# Shaping a minibinder against FlgB

A phenylalanine, with a lysine beside it, marked one end of the mostly helical site studied here on FlgB, a flagellar basal body rod protein from Actinomycetota. All structures and effects on binding were computed, and none came from an experiment.

Target sequence: MNAIGDTTMRGLEYALDGMKARMDVHANNLTNANTPGFRSARVDFESNLKQALASRDKDLDRTPGPQVKNAMGLADAQGNTVSLETEMTELMKANLMQRTLVNAYNFKVGVLRAAITGR

Starting binder, 72 residues: MSSEEDKELMKRLVNGMIEIANDFGDDEEGEEFQEKVADFMEALEDGSDPEVIDEKFEELLFSFITFWAKNN

Predicted complex (target, then binder):
């Protein structure tokens, strides 16, 4: 069986993939802030991650990847739902979360190295 | 615990989680998160075995993700 069956490490990898997808979607929303009829999108994955981490390893293996969905927002006169302020805020928050998750991942890798080397 | 450098890195990691969590609500998940922060920091300062520190870190990370998921 998986000798590195550390559910937390797999959860971190899932979360990092989710945050990358989220940042890509917000960047795309920003690119289309002036595109008539454009509907902003979002990525939801935290509930899936929470559920998978509360369950056994097999639930994480079966957890759907990050999902792109239409966001709900007020349309402007051209039918565009992008809020620049919202998109910038969400991108900054996603960046902070990404860095925090990378640091957590690096910590776990460092602990595993110490255990292998006996230090 | 390993070196003082490792302890400072871990403290910065926890501070990042707290900074993110400042925007979250005051709920049961938040109380759990604060408890796990305290448990991890205690293990770190006491110089606990690496296995104990890792266990407390896993608990902290799980509580953080749960708190984050509820508030998103």
């Amino acid at each position: 069986m998986n000798a590195i069956g550390d559910t937390t490490m797999r959860g971190l990898e899932y979360a990092l993939d989710g945050m990358k997808a989220r940042m890509d979607v917000h960047a795309n929303n920003l690119t289309n802030a002036n595109t008539p009829g454009f509907r902003s999108a979002r990525v939801d994955f935290e509930s899936n991650l929470k559920q998978a981490l509360a369950s056994r390893d097999k639930d994480l293996d079966r957890t759907p990847g990050p999902q792109v969905k239409n966001a709900m927002g007020l349309a402007d006169a051209q039918g565009n739902t992008v809020s620049l302020e919202t998109e910038m805020t969400e991108l900054m928050k996603a960046n902070l979360m990404q860095r925090t998750l990378v640091n957590a991942y690096n910590f776990k890798v460092g602990v595993l190295r110490a255990a292998i080397t006996g230090r | 615990m390993s070196s003082e450098e490792d302890k400072e890195l871990m403290k910065r990691l926890v501070n990042g989680m707290i900074e993110i969590a400042n925007d979250f609500g005051d709920d049961e998940e938040g109380e759990e998160f604060q408890e796990k922060v305290a448990d991890f920091m205690e293990a770190l300062e006491d110089g606990s075995d690496p296995e104990v520190i890792d266990e407390k870190f896993e608990e902290l990370l799980f509580s953080f993700i749960t708190f984050w998921a509820k508030n998103n």

The binder met the target mainly through its helices 1 and 3. Each round applied substitutions to the baseline, the best design up to that point.

## Round 1

D54I/W68I was applied, and the predicted outcome was a decline in binding. Binder D54 had formed a salt bridge with target K108, while I54 made no steady contact. On helix 3, the smaller I68 kept target F45, L49 and M97 but lost M19 and E46. Either loss could have contributed.

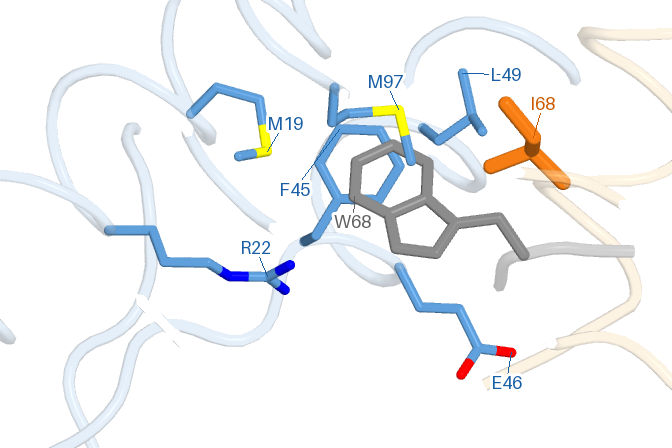
W68I near target M19, F45, E46, L49 and M97, with the old side chain gray, the new one orange and target residues blue. Each close-up shows one of several predicted models, with close polar atoms joined by dashes; the discussion ignores those that don't recur across predictions.

## Round 2

The modelled consequence of M10I/G16S/F57V was roughly preserved binding. Binder I10 still rested on target F107, and S16 added a hydrogen bond to target T100. Binder V57 retained target F107 and K108 but lost A104. Gains and losses may have balanced, and the baseline stayed.

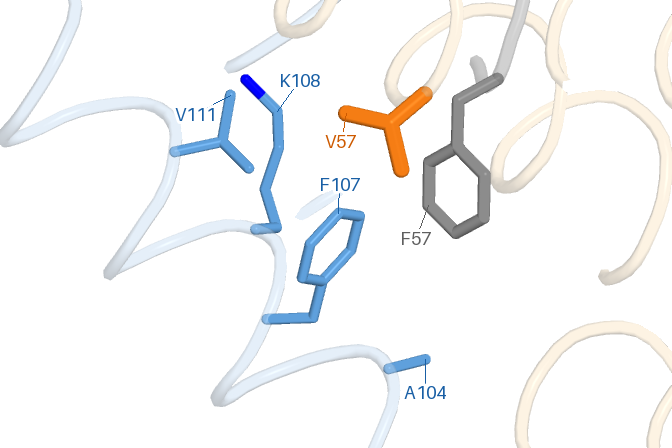
F57V beside target A104, F107, K108 and V111.

## Round 3

The predicted effect of M17E/E19R/F62Y on binding was negative. Binder positions 17 and 19 lost their faint contacts with target T100 and L96, and Y62 left target L53, only grazing T8. The binder shifted, pulling its L13 off target N103 and A104, so the cost extended beyond the substituted positions.

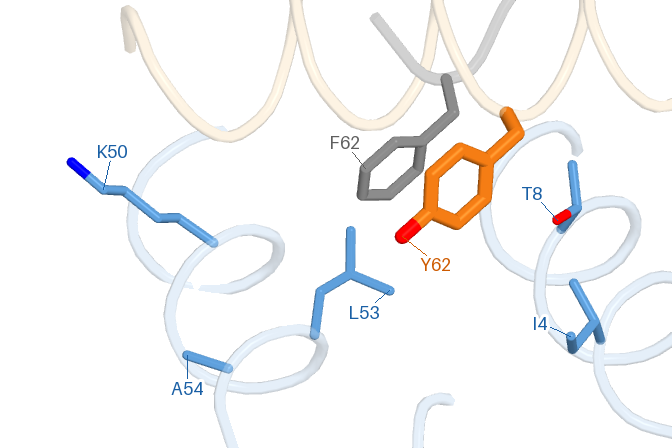
F62Y with target I4, T8 and L53.

## Round 4

E29Y/F62V/W68M was introduced, and computed binding declined. No reliable pose emerged, leaving the cause uncertain. Shrinking the binder's F62 and W68 plausibly removed packing against target L53 and the patch around F45.

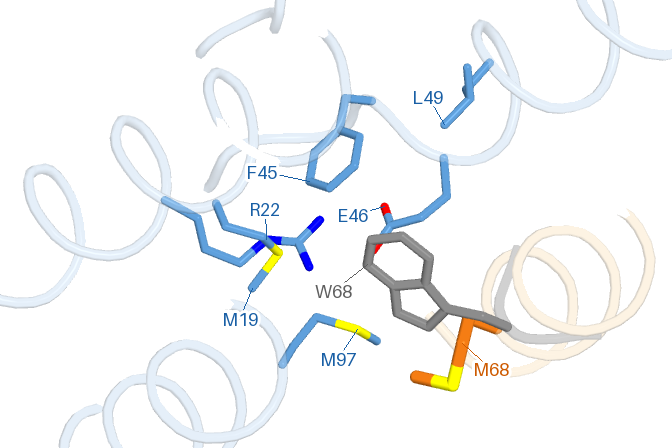
W68M with target M19, F45, E46, L49 and M97.

## Round 5

The predicted consequence of M17Y/A69L was greatly weakened binding, and the binder could not be placed with confidence. Its M17 had only brushed target T100, and its A69 had lain against target K50. Extra bulk may have been hard to accommodate at either position.

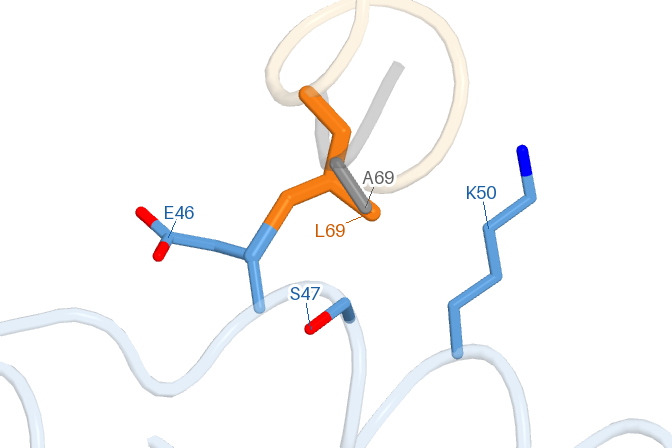
A69L near target E46, S47 and K50.

## Round 6

The modelled effect of L13A/E29W/F57Y was negative, again without a dependable pose. Binder L13 had covered target N103 and A104, and F57 had met target A104, F107 and K108. Trimming the former or adding a hydroxyl to the latter might have disturbed this region.

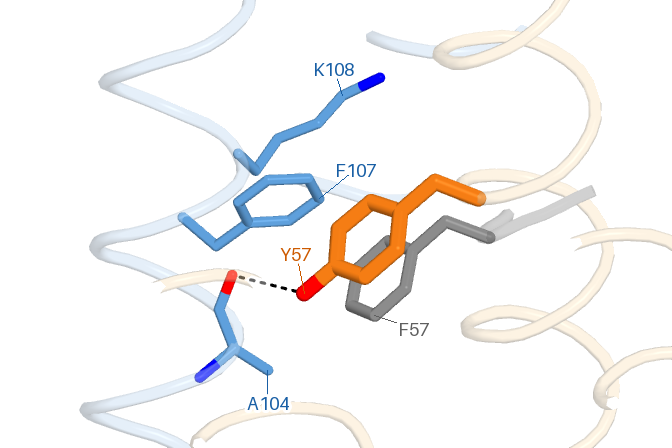
F57Y with target A104, F107 and K108.

## Round 7

With L61Y/N72F, the predicted outcome was a decline. Binder Y61 kept target T8 and L12 and hydrogen-bonded to the latter's backbone, but lost A104. At the binder's tail, F72 added target R22 to the existing E46 contact. These contacts did not clearly explain the decline.

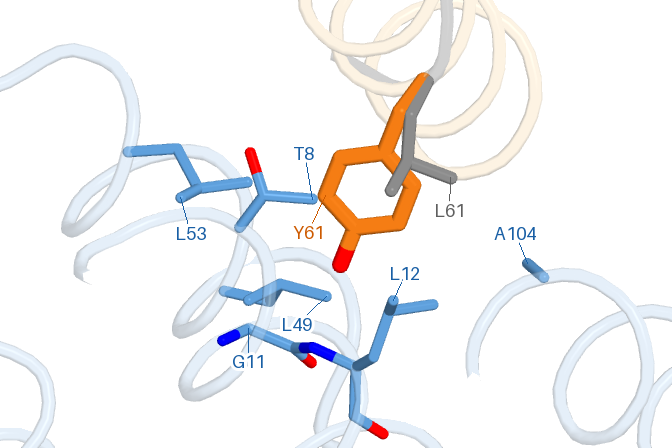
L61Y among target T8, G11, L12 and A104.

## Round 8

The computed consequence of R12K/I65L was strengthened binding. Neither arginine nor lysine at binder position 12 held a steady contact. On helix 3, I65 had leaned on target L49 and L53, whereas L65 reached target L12. Leucine branches farther from the backbone and may have fitted better, although it was not tested alone. This design became the baseline.

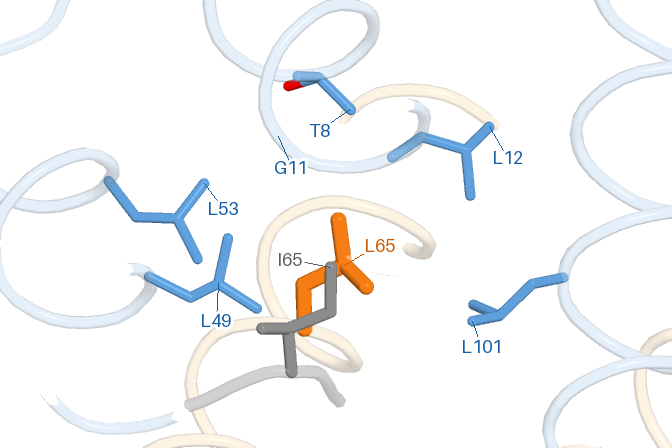
I65L with target T8, L12, L49 and L53.

## Round 9

The predicted effect of M1Y/F62Q was negative. Binder position 1 remained without a steady partner. Binder F62, which in this baseline lay against target T8, became a glutamine that scarcely reached it, suggesting a loss of useful nonpolar packing.

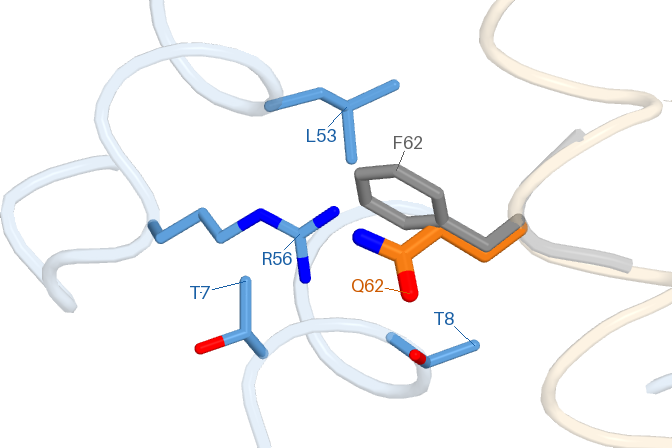
F62Q near target T7, T8 and L53.

## Round 10

L13F/I20S/F62R was applied, and modelled binding declined. Binder F13 kept target N103 and A104. Binder S20 stayed on target L96 and M97 but traded packing on T100 for a hydrogen bond. Binder R62 hydrogen-bonded to target T7, T8 and the L53 backbone. Such bonds may not have repaid the cost of stripping water from polar groups.

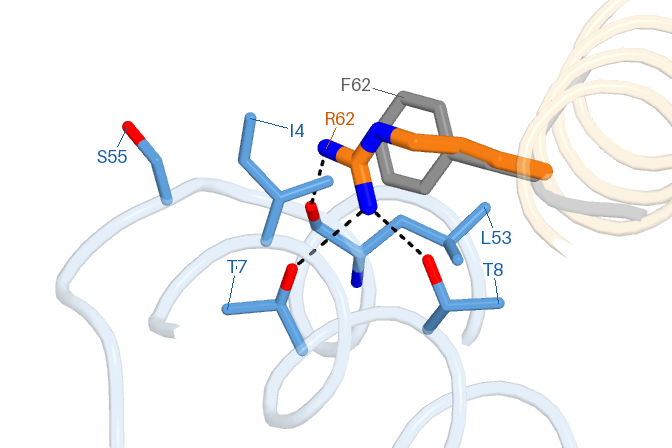
F62R with target T7, T8 and L53.

## Round 11

The predicted consequence of F57S/W68D/N72Y was weakened binding. Binder D68 gave up the tryptophan's broad, largely hydrophobic patch for a salt bridge to target K50. Binder S57 lost target A104 but hydrogen-bonded to K108. The pose moved, and binder Y72 reached target R22, H26, R42, V43 and E90, apparently without compensating for the lost aromatic packing.

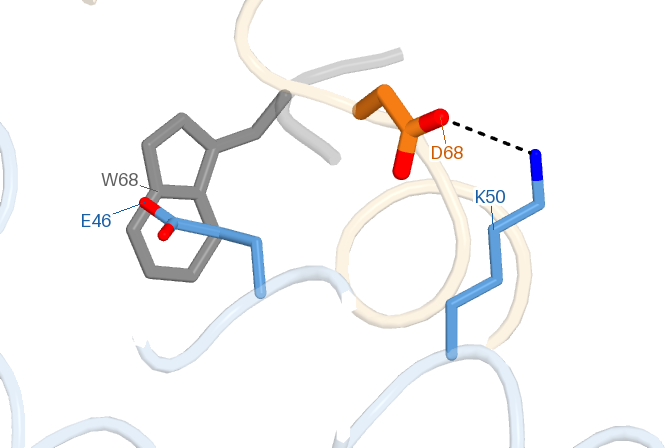
W68D with target E46 and K50, the old binder overlaid on the new pose.

## Round 12

The computed effect of L13I/D54H/K70E was positive. Binder I13 kept target N103 and A104 and added F107. Binder H54 also met target F107, giving up the K108 salt bridge and V111 contact. Binder E70 formed a salt bridge with target K50, replacing a like-charged lysine that had hardly touched it. Packing and charge pairing could both have helped, and all three substitutions were carried forward.

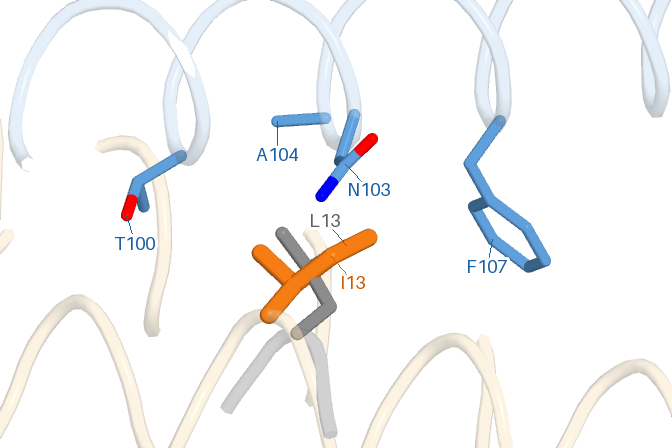
L13I beside target N103, A104 and F107.

## Round 13

D27S/F62L was introduced, and the predicted outcome was an improvement. Binder loop position 27 had no steady contact before or after. Binder F62 had by then settled on target I4 and T7. Its replacement lay on I4 and T8, while binder L65 gained target G11. A compact hydrophobic side chain may have seated helix 3 better, though a contribution from D27S could not be excluded. The pair entered the baseline.

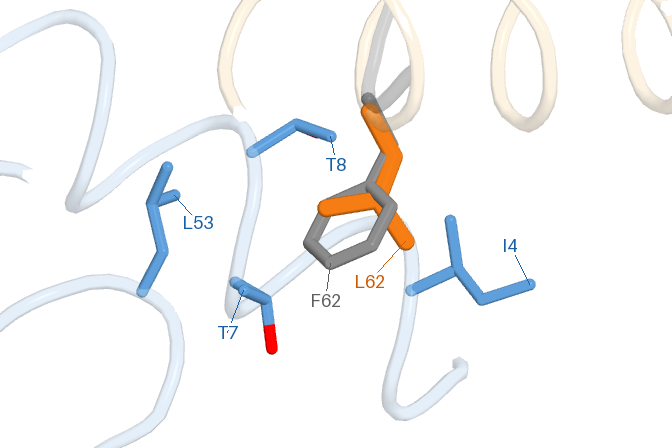
F62L with target I4, T7 and T8.

## Round 14

The modelled consequence of E35K/S63A was essentially preserved binding. Neither binder position engaged the target steadily in either form, consistent with this result, although binder E58 gained packing on target K108. The baseline was retained.

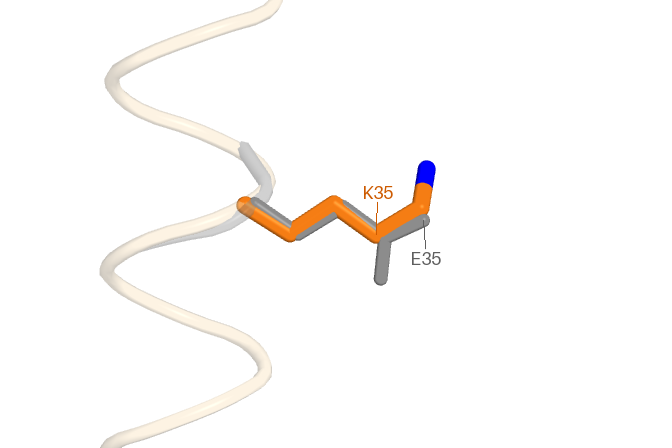
E35K, with no target residue near enough to be drawn.

## Round 15

The predicted effect of M10Q/E58D/W68Y was negative. Binder Q10 still touched target F107. The shorter binder D58 kept the salt bridge to target K108 but lost the hydrogen bond to T8. Binder Y68 hydrogen-bonded to target R22 instead of E46 and lost A15, F45, L49 and L101, suggesting that one ring covered this patch less fully than tryptophan's two.

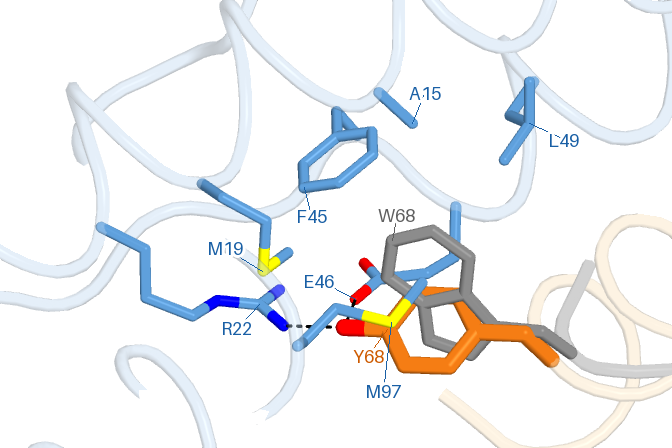
Y68 replacing W68 (W68Y), with target A15, M19, R22, F45, E46, L49 and M97.

## Round 16

With M17F/A69R, the computed outcome was a large decline. Binder F17 gained packing on target T100, L101 and A104, but R69 lost target L49 and only skimmed the like-charged K50. Binder L61 also lost target L12 and A104, and binder L62 lost target I4. Added bulk may have pried helix 3 away. As in round 5, positions 17 and 69 changed together, so their effects could not be separated.

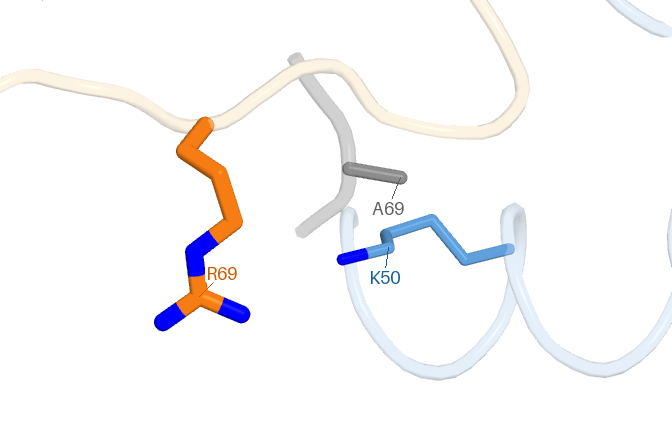
A69R near target K50, the old binder overlaid on the new pose.

## What the target favored

The best design came from round 13 and carried R12K/L13I/D27S/D54H/F62L/I65L/K70E. Its predicted binding was far better than that of the start, and its interface was modelled with confidence.

Final binder: MSSEEDKELMKKIVNGMIEIANDFGDSEEGEEFQEKVADFMEALEDGSDPEVIHEKFEELLLSFLTFWAENN

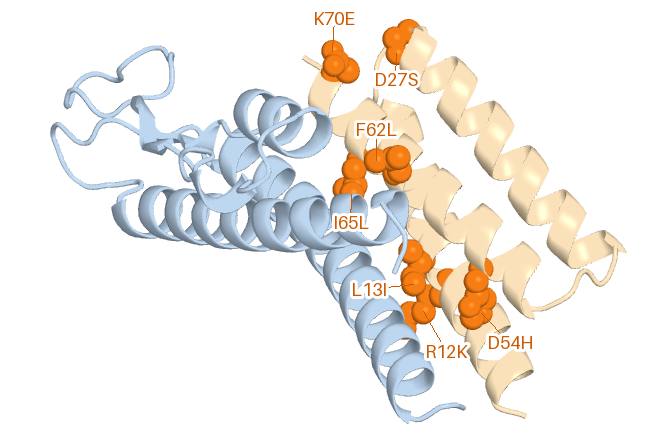
The final complex, with the target pale blue, the binder pale orange and side chains that differ from the start as orange spheres.

The predictions favored a largely hydrophobic interface with polar partners at its edges, though combined substitutions made each positional preference an inference. Binder W68 covered target A15, M19, F45, L49, M97 and L101 and hydrogen-bonded to E46. Every design replacing it fared worse. Leucines at binder positions 61, 62 and 65 suited the surface around target I4, T8 and L12.

Target F107 took nonpolar packing from binder M10, I13 and F57, with isoleucine at 10 and valine at 57 apparently tolerated. Binder I20 covered target L96, M97 and T100. Glutamates at binder positions 58 and 70 complemented target K108 and K50.

The predictions argued against shrinking binder W68, placing valine or polar side chains at 62, and enlarging 17 and 69 together. New hydrogen bonds generally did not make up for lost hydrophobic packing.